# Substitutions in a minibinder against a Salinibacter ruber sigma factor

The target is an RNA polymerase sigma-70 factor (ECF subfamily) from Salinibacter ruber.

Target sequence: MDSQDEASSAGDVLQVQTREDFSAVFRDLYAPLVRYARGLSSDGVSARDAVQEVFTSLWEDRSEIVVRSSLEALLYTMVRNRVLNANRNRKNRAENASPRDIEDQKGLGTTSADESVTAKHLRQRLSAWIDDLPPRRREAFILSRYHGLSHEEIAQVMDVSRRTASTHVMHALQDLRRQLDALRNEDDLP

Starting binder: MTPMELFEKNKGNPEAVEQMRIEYLVGKNATEEEKKDFREWLSGFTQKQRVKLLLMVVAYFASLDQ

Structure prediction before any mutation:
Amino acid sequence: MDSQDEASSAGDVLQVQTREDFSAVFRDLYAPLVRYARGLSSDGVSARDAVQEVFTSLWEDRSEIVVRSSLEALLYTMVRNRVLNANRNRKNRAENASPRDIEDQKGLGTTSADESVTAKHLRQRLSAWIDDLPPRRREAFILSRYHGLSHEEIAQVMDVSRRTASTHVMHALQDLRRQLDALRNEDDLP
Amino acid sequence: MTPMELFEKNKGNPEAVEQMRIEYLVGKNATEEEKKDFREWLSGFTQKQRVKLLLMVVAYFASLDQ
């Protein structure tokens, strides 16, 4: 079949050239990026500062940035890199003897005062299952289901192959469905 | 709009509820094959259980919005 000699949009120009473009991206992505960063940050690492630095870099370097797949994937990649680097720097100062995982999800388990008892119980069951996932599988799952990234975008963000990103997401979904199958045996009703 | 607010808005619309299930449990960019597999899996649940599935996922992601 036809070989692809050149892409129709290869080397796309950065889509954030005006203040209006920047404002729109900031409005849409700041809070999701902070929540993502919070899930990656170790104690003492500011998720908000990392995201602020990413947006500062986006604006200052906008004429030099080439977006290869999506602006979302670029921003999530930049946030991930800054947070993980900050985690390493803090770990080096604090501990040289006992490495700790830095991929804890922050903000899990917080309950709204208006949440029903049933919703709270169901949420806690899912939260426990998600907390037990291997860290990279959990990250891929959250990027996919909460942040809405494609498998290609997740692969870019996590610096893994597309196949690996797809496998992480697929295994998380298989595990989730296995846990949810238990609901078929639970006809305990109010 | 939070995930819980979106759920409350859409819960009376079967098509919107189905879209929410697909987005959370399959993926926004799910292929038609993946959607078909999901619907087959979902068909093993009662309607009451399907509501629980969606509520469970929505409540979880709403807790992340804090």

No experiment stands behind these structures or binding outcomes; all are computed predictions.

## Ile22→Leu + Asn29→Asp + Thr46→Ser + Ala59→Ser

The binder's Ile22 (helix 2), Asn29 and Thr46 (both in loops) make no steady target contact, while Ala59 in helix 4 grazes the target's Glu115, Ala119 and Arg123. Is the binder predicted to bind better with these substitutions?

Yes, and this design becomes the incumbent, the best so far and the basis for the next. Asp29 hydrogen-bonds to the backbone of target His151, and Ser59 rests against Arg123; Leu22 and Ser46 make no steady contact. Either new interaction could help, but no single substitution can be credited.

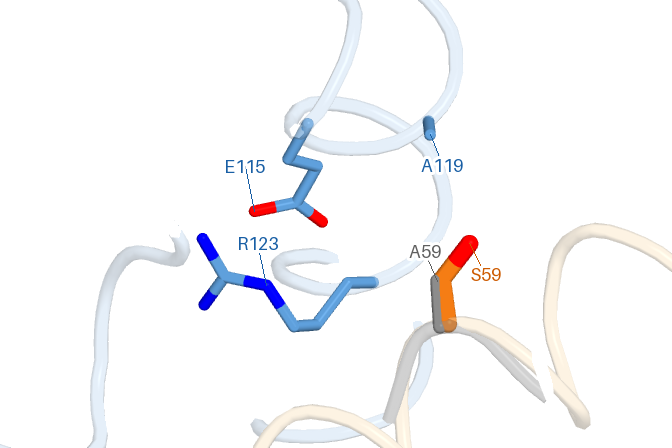
Ala59→Ser beside target Glu115, Ala119 and Arg123, with the old side chain gray, the new one orange and target residues blue. Throughout, dashed lines are the polar contacts of just the one model drawn; the text follows the consensus of the predictions, so the two can differ.

## Gln47→Asp

Gln47, in the binder's helix 4, has no lasting contact with the target. Is aspartate tolerated without loss of predicted affinity?

Yes, with affinity about unchanged. Asp47 also stays clear of the target, so its charge probably has little to act on. The incumbent keeps Gln47.

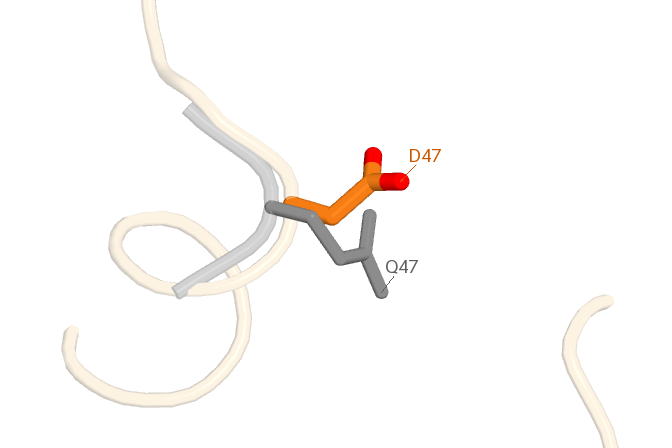
Gln47→Asp, with no target residue close enough to draw.

## Glu23→Arg + Tyr60→Asn

Glu23 in helix 2 only brushes target Arg145, whereas Tyr60 in helix 4 packs against the target's Leu126, Ser127, Ile130 and Ile142. Where does this design land in predicted binding relative to the incumbent?

Far below it, and both substitutions are dropped. The model cannot place the binder with confidence, so no new contacts can be read. Small, polar asparagine seems a poor replacement for a ring on a largely hydrophobic patch, though Arg23 might also be repelled by Arg145.

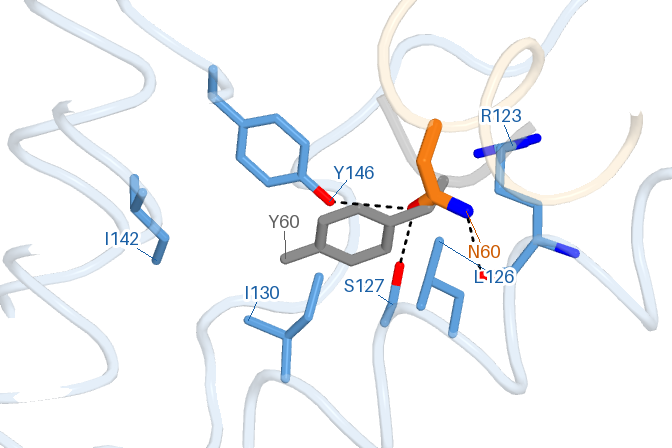
Tyr60→Asn among target Arg123, Leu126, Ser127, Ile130, Ile142 and Tyr146.

## Phe45→Asn + Leu55→Ile + Met56→Trp + Gln66→Phe

The binder's loop residue Phe45 lies against target Arg184. In helix 4, Leu55 meets the target's Ala119 and Leu122, and Met56 meets Leu122, Leu126 and Trp129. Terminal Gln66 skims target Arg38. Is this combination predicted to be affinity-enhancing, affinity-reducing or neutral?

Strongly affinity-reducing, with no reliable pose, so the incumbent stands. Rigid tryptophan may not fit where flexible methionine does, and asparagine gives up a hydrophobic ring, but these effects cannot be separated from the other changes.

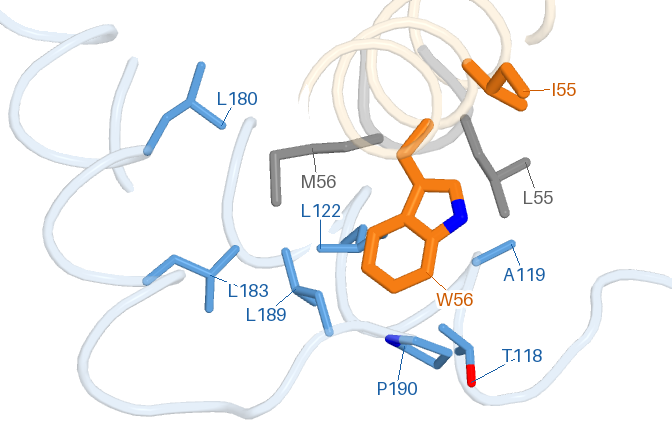
Met56→Trp and Leu55→Ile near target Ala119, Leu122, Leu180 and Leu183.

## Asp37→Glu

Asp37 in the binder's helix 3 forms a salt bridge with target Arg177. Would glutamate be a predicted gain or loss for binding?

Neither, and Asp37 stays. Glu37 keeps the charge but holds no steady target contact. The bridge therefore seems to contribute little, as is common for ion pairs that compete with water.

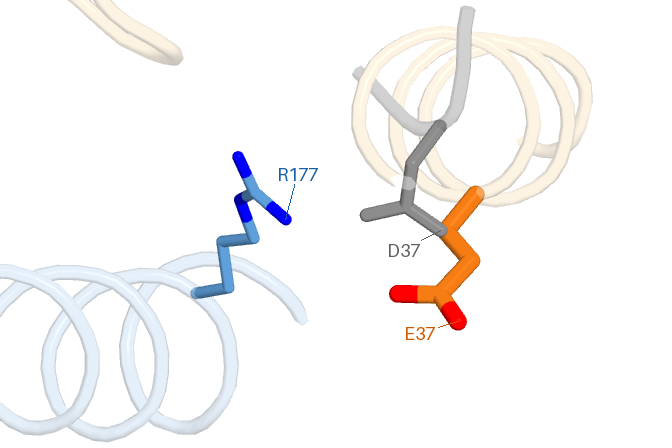
Asp37→Glu beside target Arg177.

## Ser43→Lys

Ser43, also in helix 3, does not engage the target. How does predicted binding shift, if at all, with lysine here?

It doesn't shift appreciably. Lys43 finds no target partner either, which suggests that its longer, charged side chain is simply accommodated in solvent. The incumbent is unchanged.

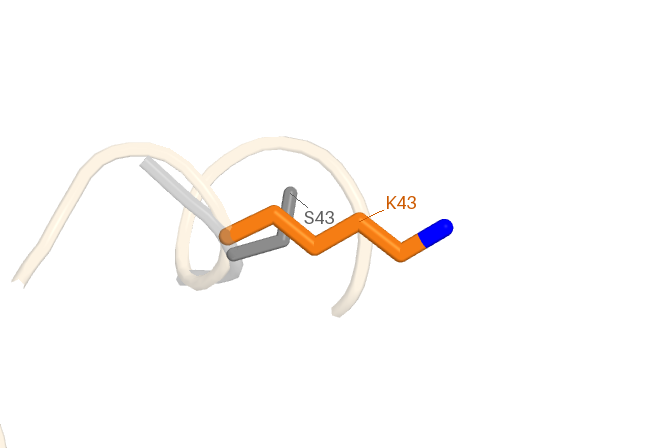
Ser43→Lys, with no target residue in drawing range.

## Trp41→Phe + Gln49→Glu + Ser59→Lys + Gln66→Glu

Trp41 in helix 3 packs against the target's Arg177 and Leu180 and hydrogen-bonds to Asp181, while its backbone bonds to Arg184. In helix 4, Gln49 hydrogen-bonds to the backbone of target Leu183, and Ser59 touches Arg123. Gln66 grazes target Arg38. Is binding predicted to improve with these substitutions?

No, it is far worse, and all are discarded. The pose is too uncertain to interpret. Phenylalanine lacks tryptophan's ring NH, glutamate cannot donate a hydrogen bond to a backbone carbonyl, and Lys59 would put positive charge near Arg123. Any of these could contribute.

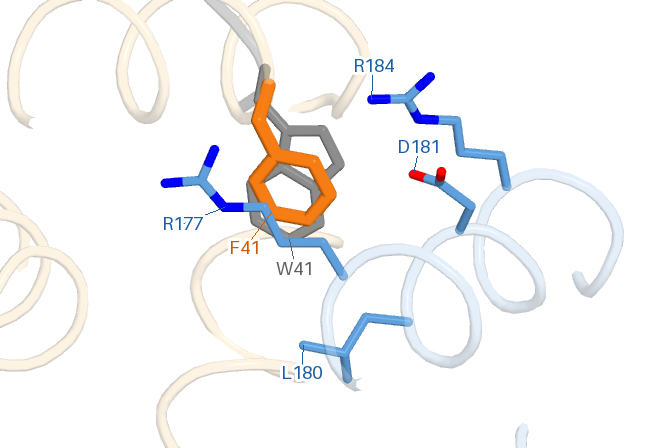
Trp41→Phe, laid onto the earlier design's pose, with target Arg177, Leu180, Asp181 and Arg184.

## Gly12→Asn

Gly12 sits in a binder loop without steady target contact. Can asparagine replace it with no loss of predicted affinity?

Yes, and affinity even improves, making this the new incumbent. Asn12 does not engage the target, so contacts do not explain the gain. Asparagine suits many turns that glycine does while being less flexible, and it may steady the loop.

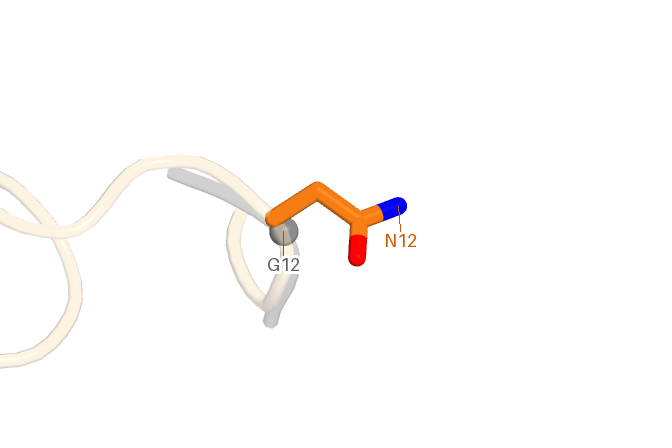
Gly12→Asn, with no target residue near enough to show.

## Tyr60→Glu

The ring of binder Tyr60 covers the target's Leu126, Ser127, Ile130 and Ile142. Where does a design with glutamate here rank against the incumbent in predicted binding?

Far below it, so Tyr60 remains. Glu60 touches the target's Arg123, Leu126, Ser127 and Tyr146, hydrogen-bonding to the last, but loses both isoleucines. Binder Phe61 picks up Leu126 and Ile130, while binder Asp65 loses its hydrogen bond to Tyr146. This lone substitution suggests that the patch needs a large, mostly nonpolar side chain, consistent with the earlier Asn60 design.

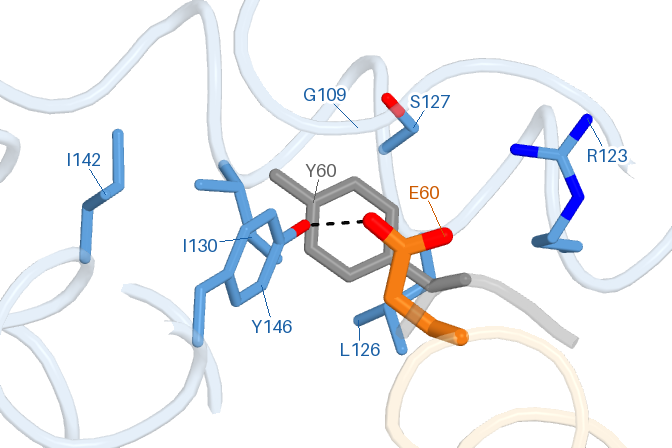
Tyr60→Glu with target Arg123, Leu126, Ser127, Ile130, Ile142 and Tyr146.

## Gln49→Asn

In the incumbent, Gln49 hydrogen-bonds to the target backbone at Leu183, Arg184 and Glu186 and leans on Arg184. Is the shorter asparagine expected to enhance affinity, reduce it or be neutral?

It is neutral, and Gln49 is kept. Asn49 lets go of Arg184 but still bonds to the backbone of Leu183 and Glu186. An amide of either length apparently serves here.

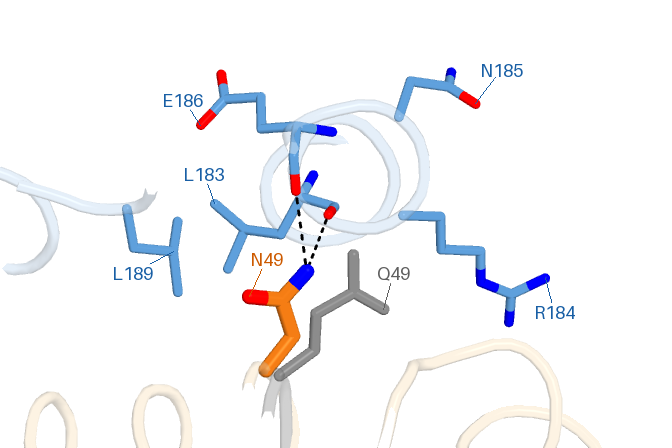
Gln49→Asn near target Leu183, Arg184, Asn185 and Glu186.

## Phe38→Tyr + Phe45→Leu

The binder's Phe38 in helix 3 rests on target Arg177, and Phe45 on Leu183 and Arg184. Would this pair be a gain or a loss in modelled binding?

A large loss, and neither is adopted. Tyr38 only skims Arg177, and Leu45 retains just Arg184. Binder Met56 gains target Leu180, but the Trp41 backbone bond to Arg184 and the Gln49 bond to Glu186 disappear. The smaller leucine or the added hydroxyl may unsettle the fit along this target helix.

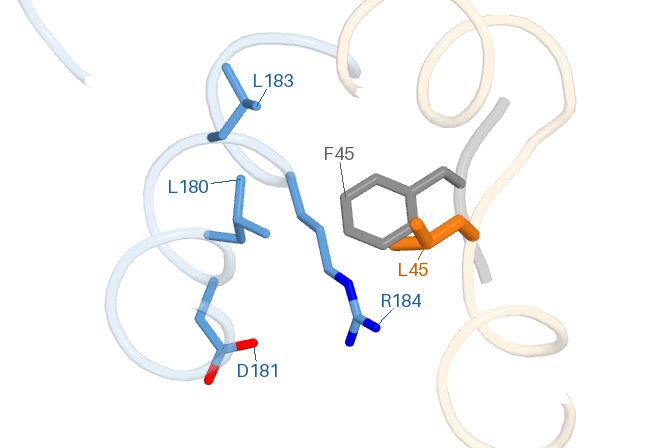
Phe45→Leu beside target Leu180, Asp181, Leu183 and Arg184.

## Thr2→Ser + Arg50→Lys

Neither Thr2, near the binder's N-terminus, nor Arg50 in helix 4 holds a target contact. Which way, if any, does predicted binding move with these conservative substitutions?

It moves upward, and both enter the incumbent. Neither new residue engages the target, and binder Phe38 even loses its packing against Arg177. The contacts offer no explanation for the improvement.

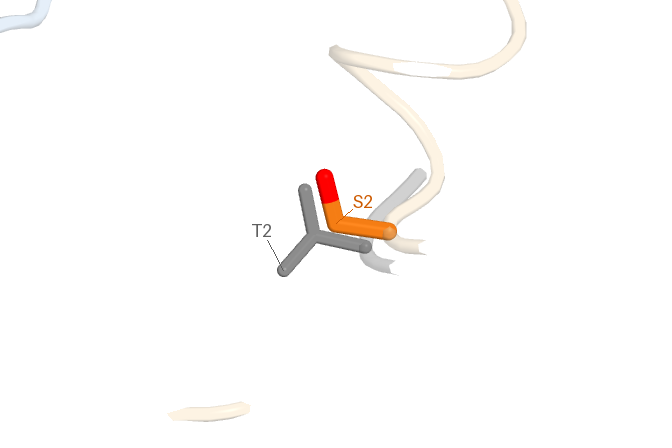
Thr2→Ser, with no target residue close enough to appear.

## Leu25→Trp

Leu25 in the binder's helix 2 hydrogen-bonds through its backbone to target Arg145. Does the model favor binding with tryptophan here?

Yes, and Trp25 is carried forward. It keeps the backbone bond and reaches the target's Leu126 and Leu180, while binder Met56 gains Leu180 too. The added hydrophobic packing plausibly outweighs the losses: the Trp41 backbone bond to Arg184, binder Lys52's salt bridge with target Glu186, and binder Leu53's contact with Leu183.

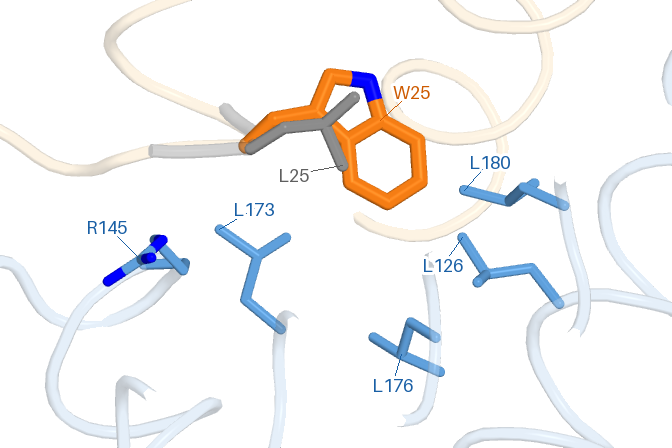
Leu25→Trp among target Leu126, Arg145, Leu173, Leu176 and Leu180.

## Arg21→Leu + Trp25→Leu

Arg21 in helix 2 has no steady target partner, while Trp25 packs against target Leu126 and Leu180 and bonds to Arg145. Are leucines at both positions tolerated without loss of predicted affinity?

Yes, and affinity rises, giving a new incumbent. Leu21 makes no steady contact, and Leu25 keeps only the backbone bond. Binder Lys52 regains its bridge to Glu186, though close to the like-charged target Arg125, and Met56 trades Leu180 for Leu183.

This design differs from the incumbent before Trp25 only by Arg21→Leu, so that substitution appears helpful, perhaps through the binder's own packing. Whether Trp25 would add to it is untested.

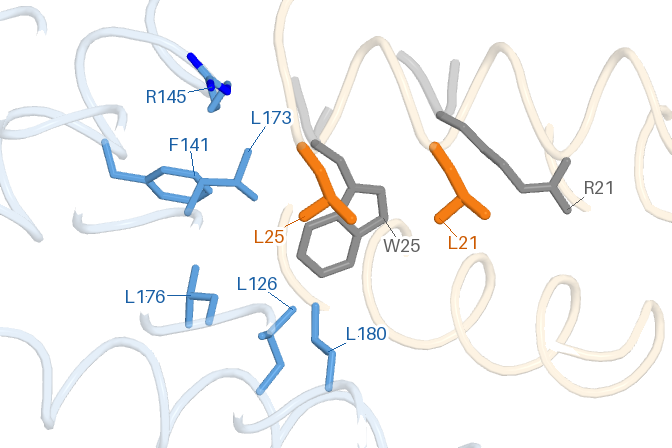
Trp25→Leu and Arg21→Leu near target Leu126, Phe141, Arg145 and Leu180.

## Asp37→Tyr + Phe45→Leu

The binder's Asp37 pairs with target Arg177, and Phe45 lies against Arg184. Where does this design fall in predicted binding beside the incumbent?

Far below, so it is set aside. Tyr37 packs against Arg177 in place of the salt bridge. Leu45 still touches Arg184, but binder Gln49 loses its bonds to the backbone of Leu183 and Arg184. Since Glu37 gave up the bridge harmlessly, suspicion falls on Leu45, shared with an earlier large loss, though tyrosine's bulk may also matter.

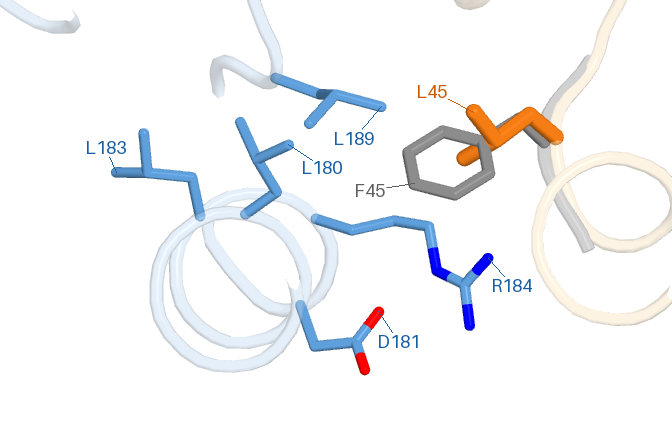
Phe45→Leu with target Leu180, Asp181, Leu183, Arg184 and Leu189.

## Leu55→Tyr + Met56→Leu

Binder Leu55 packs against target Ala119 and Leu122, and Met56 reaches Leu122, Arg125, Leu126, Trp129 and Leu183. Do the predictions class this pair as affinity-enhancing, affinity-reducing or neutral?

Sharply affinity-reducing, and the incumbent holds. Tyr55 retains only Ala119 and Leu56 only Leu122, while Lys52 loses its bridge to Glu186. Methionine's long, unbranched chain may fit here better than either leucine or the earlier tryptophan, but position 55 changes in both designs.

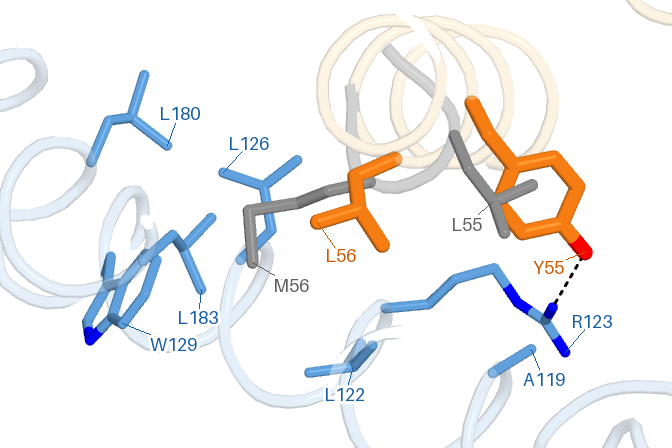
Met56→Leu and Leu55→Tyr among target Ala119, Leu122, Leu126, Trp129 and Leu183.

## Leu64→Gly

Leu64, late in the binder's helix 4, packs against target Tyr146 and hydrogen-bonds to it through the backbone. Would glycine bring a predicted gain or loss?

A loss, so Leu64 stays. Gly64 makes backbone bonds to the target's Tyr146 and Arg35, and binder Ser59 touches Ala119, but the leucine's packing is gone. That missing surface, or glycine's tendency to loosen helices, probably explains the drop.

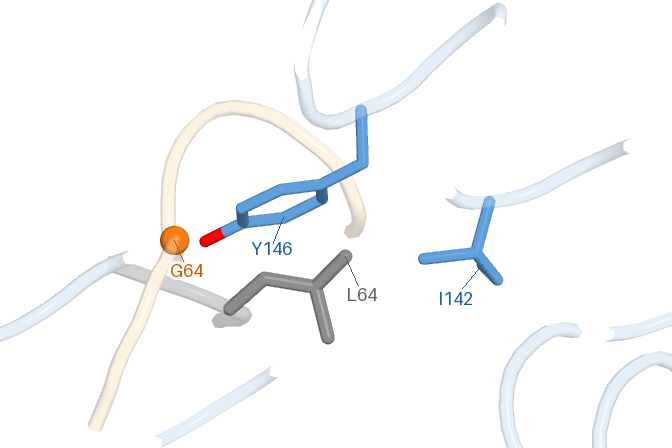
Leu64→Gly beside target Ile142 and Tyr146.

## The resulting binder and what the target favors

The best design overall is the incumbent established by Arg21→Leu + Trp25→Leu. It is predicted to bind far better than the start, with a confidently modelled interface. It carries Thr2→Ser, Gly12→Asn, Arg21→Leu, Ile22→Leu, Asn29→Asp, Thr46→Ser, Arg50→Lys and Ala59→Ser. None of these holds a steady target contact in the final model, so their benefit may be indirect.

Final sequence: MSPMELFEKNKNNPEAVEQMLLEYLVGKDATEEEKKDFREWLSGFSQKQKVKLLLMVVSYFASLDQ

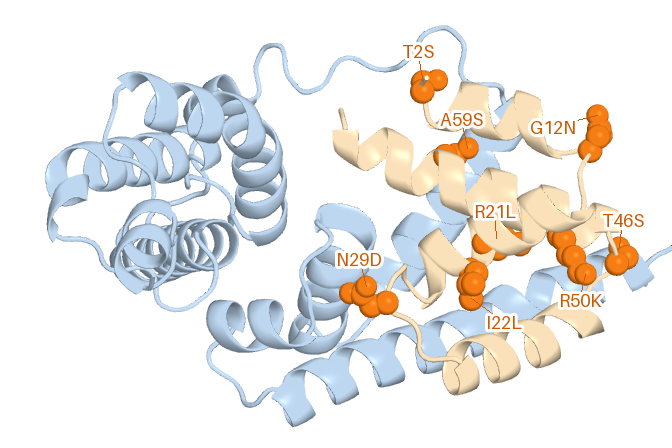
The whole final complex, with the target pale blue, the binder pale orange and side chains that differ from the start as orange spheres.

The predictions favor a hydrophobic face on binder helix 4. The clearest single-substitution evidence supports a large, mostly nonpolar residue at 60, here tyrosine, over the target's Leu126, Ile130 and Ile142, and leucine at 64 against Tyr146, beside binder Phe61. Leu55 and flexible Met56 cover the region around target Leu122. Trp41 and Phe45 supply aromatic surface along the target's Arg177 to Arg184, though these four positions are tested only in combinations.

Around this core, the models accept either amide at binder position 49 and retain backbone bonds from positions 25 and 26 to target Arg145. Position 25 accommodates leucine or tryptophan, and the salt bridge from 37 appears dispensable. The predictions argue against small polar or charged residues at 60 and glycine at 64 and, less certainly, against removing the ring at 45 or reshaping the pair at 55 and 56.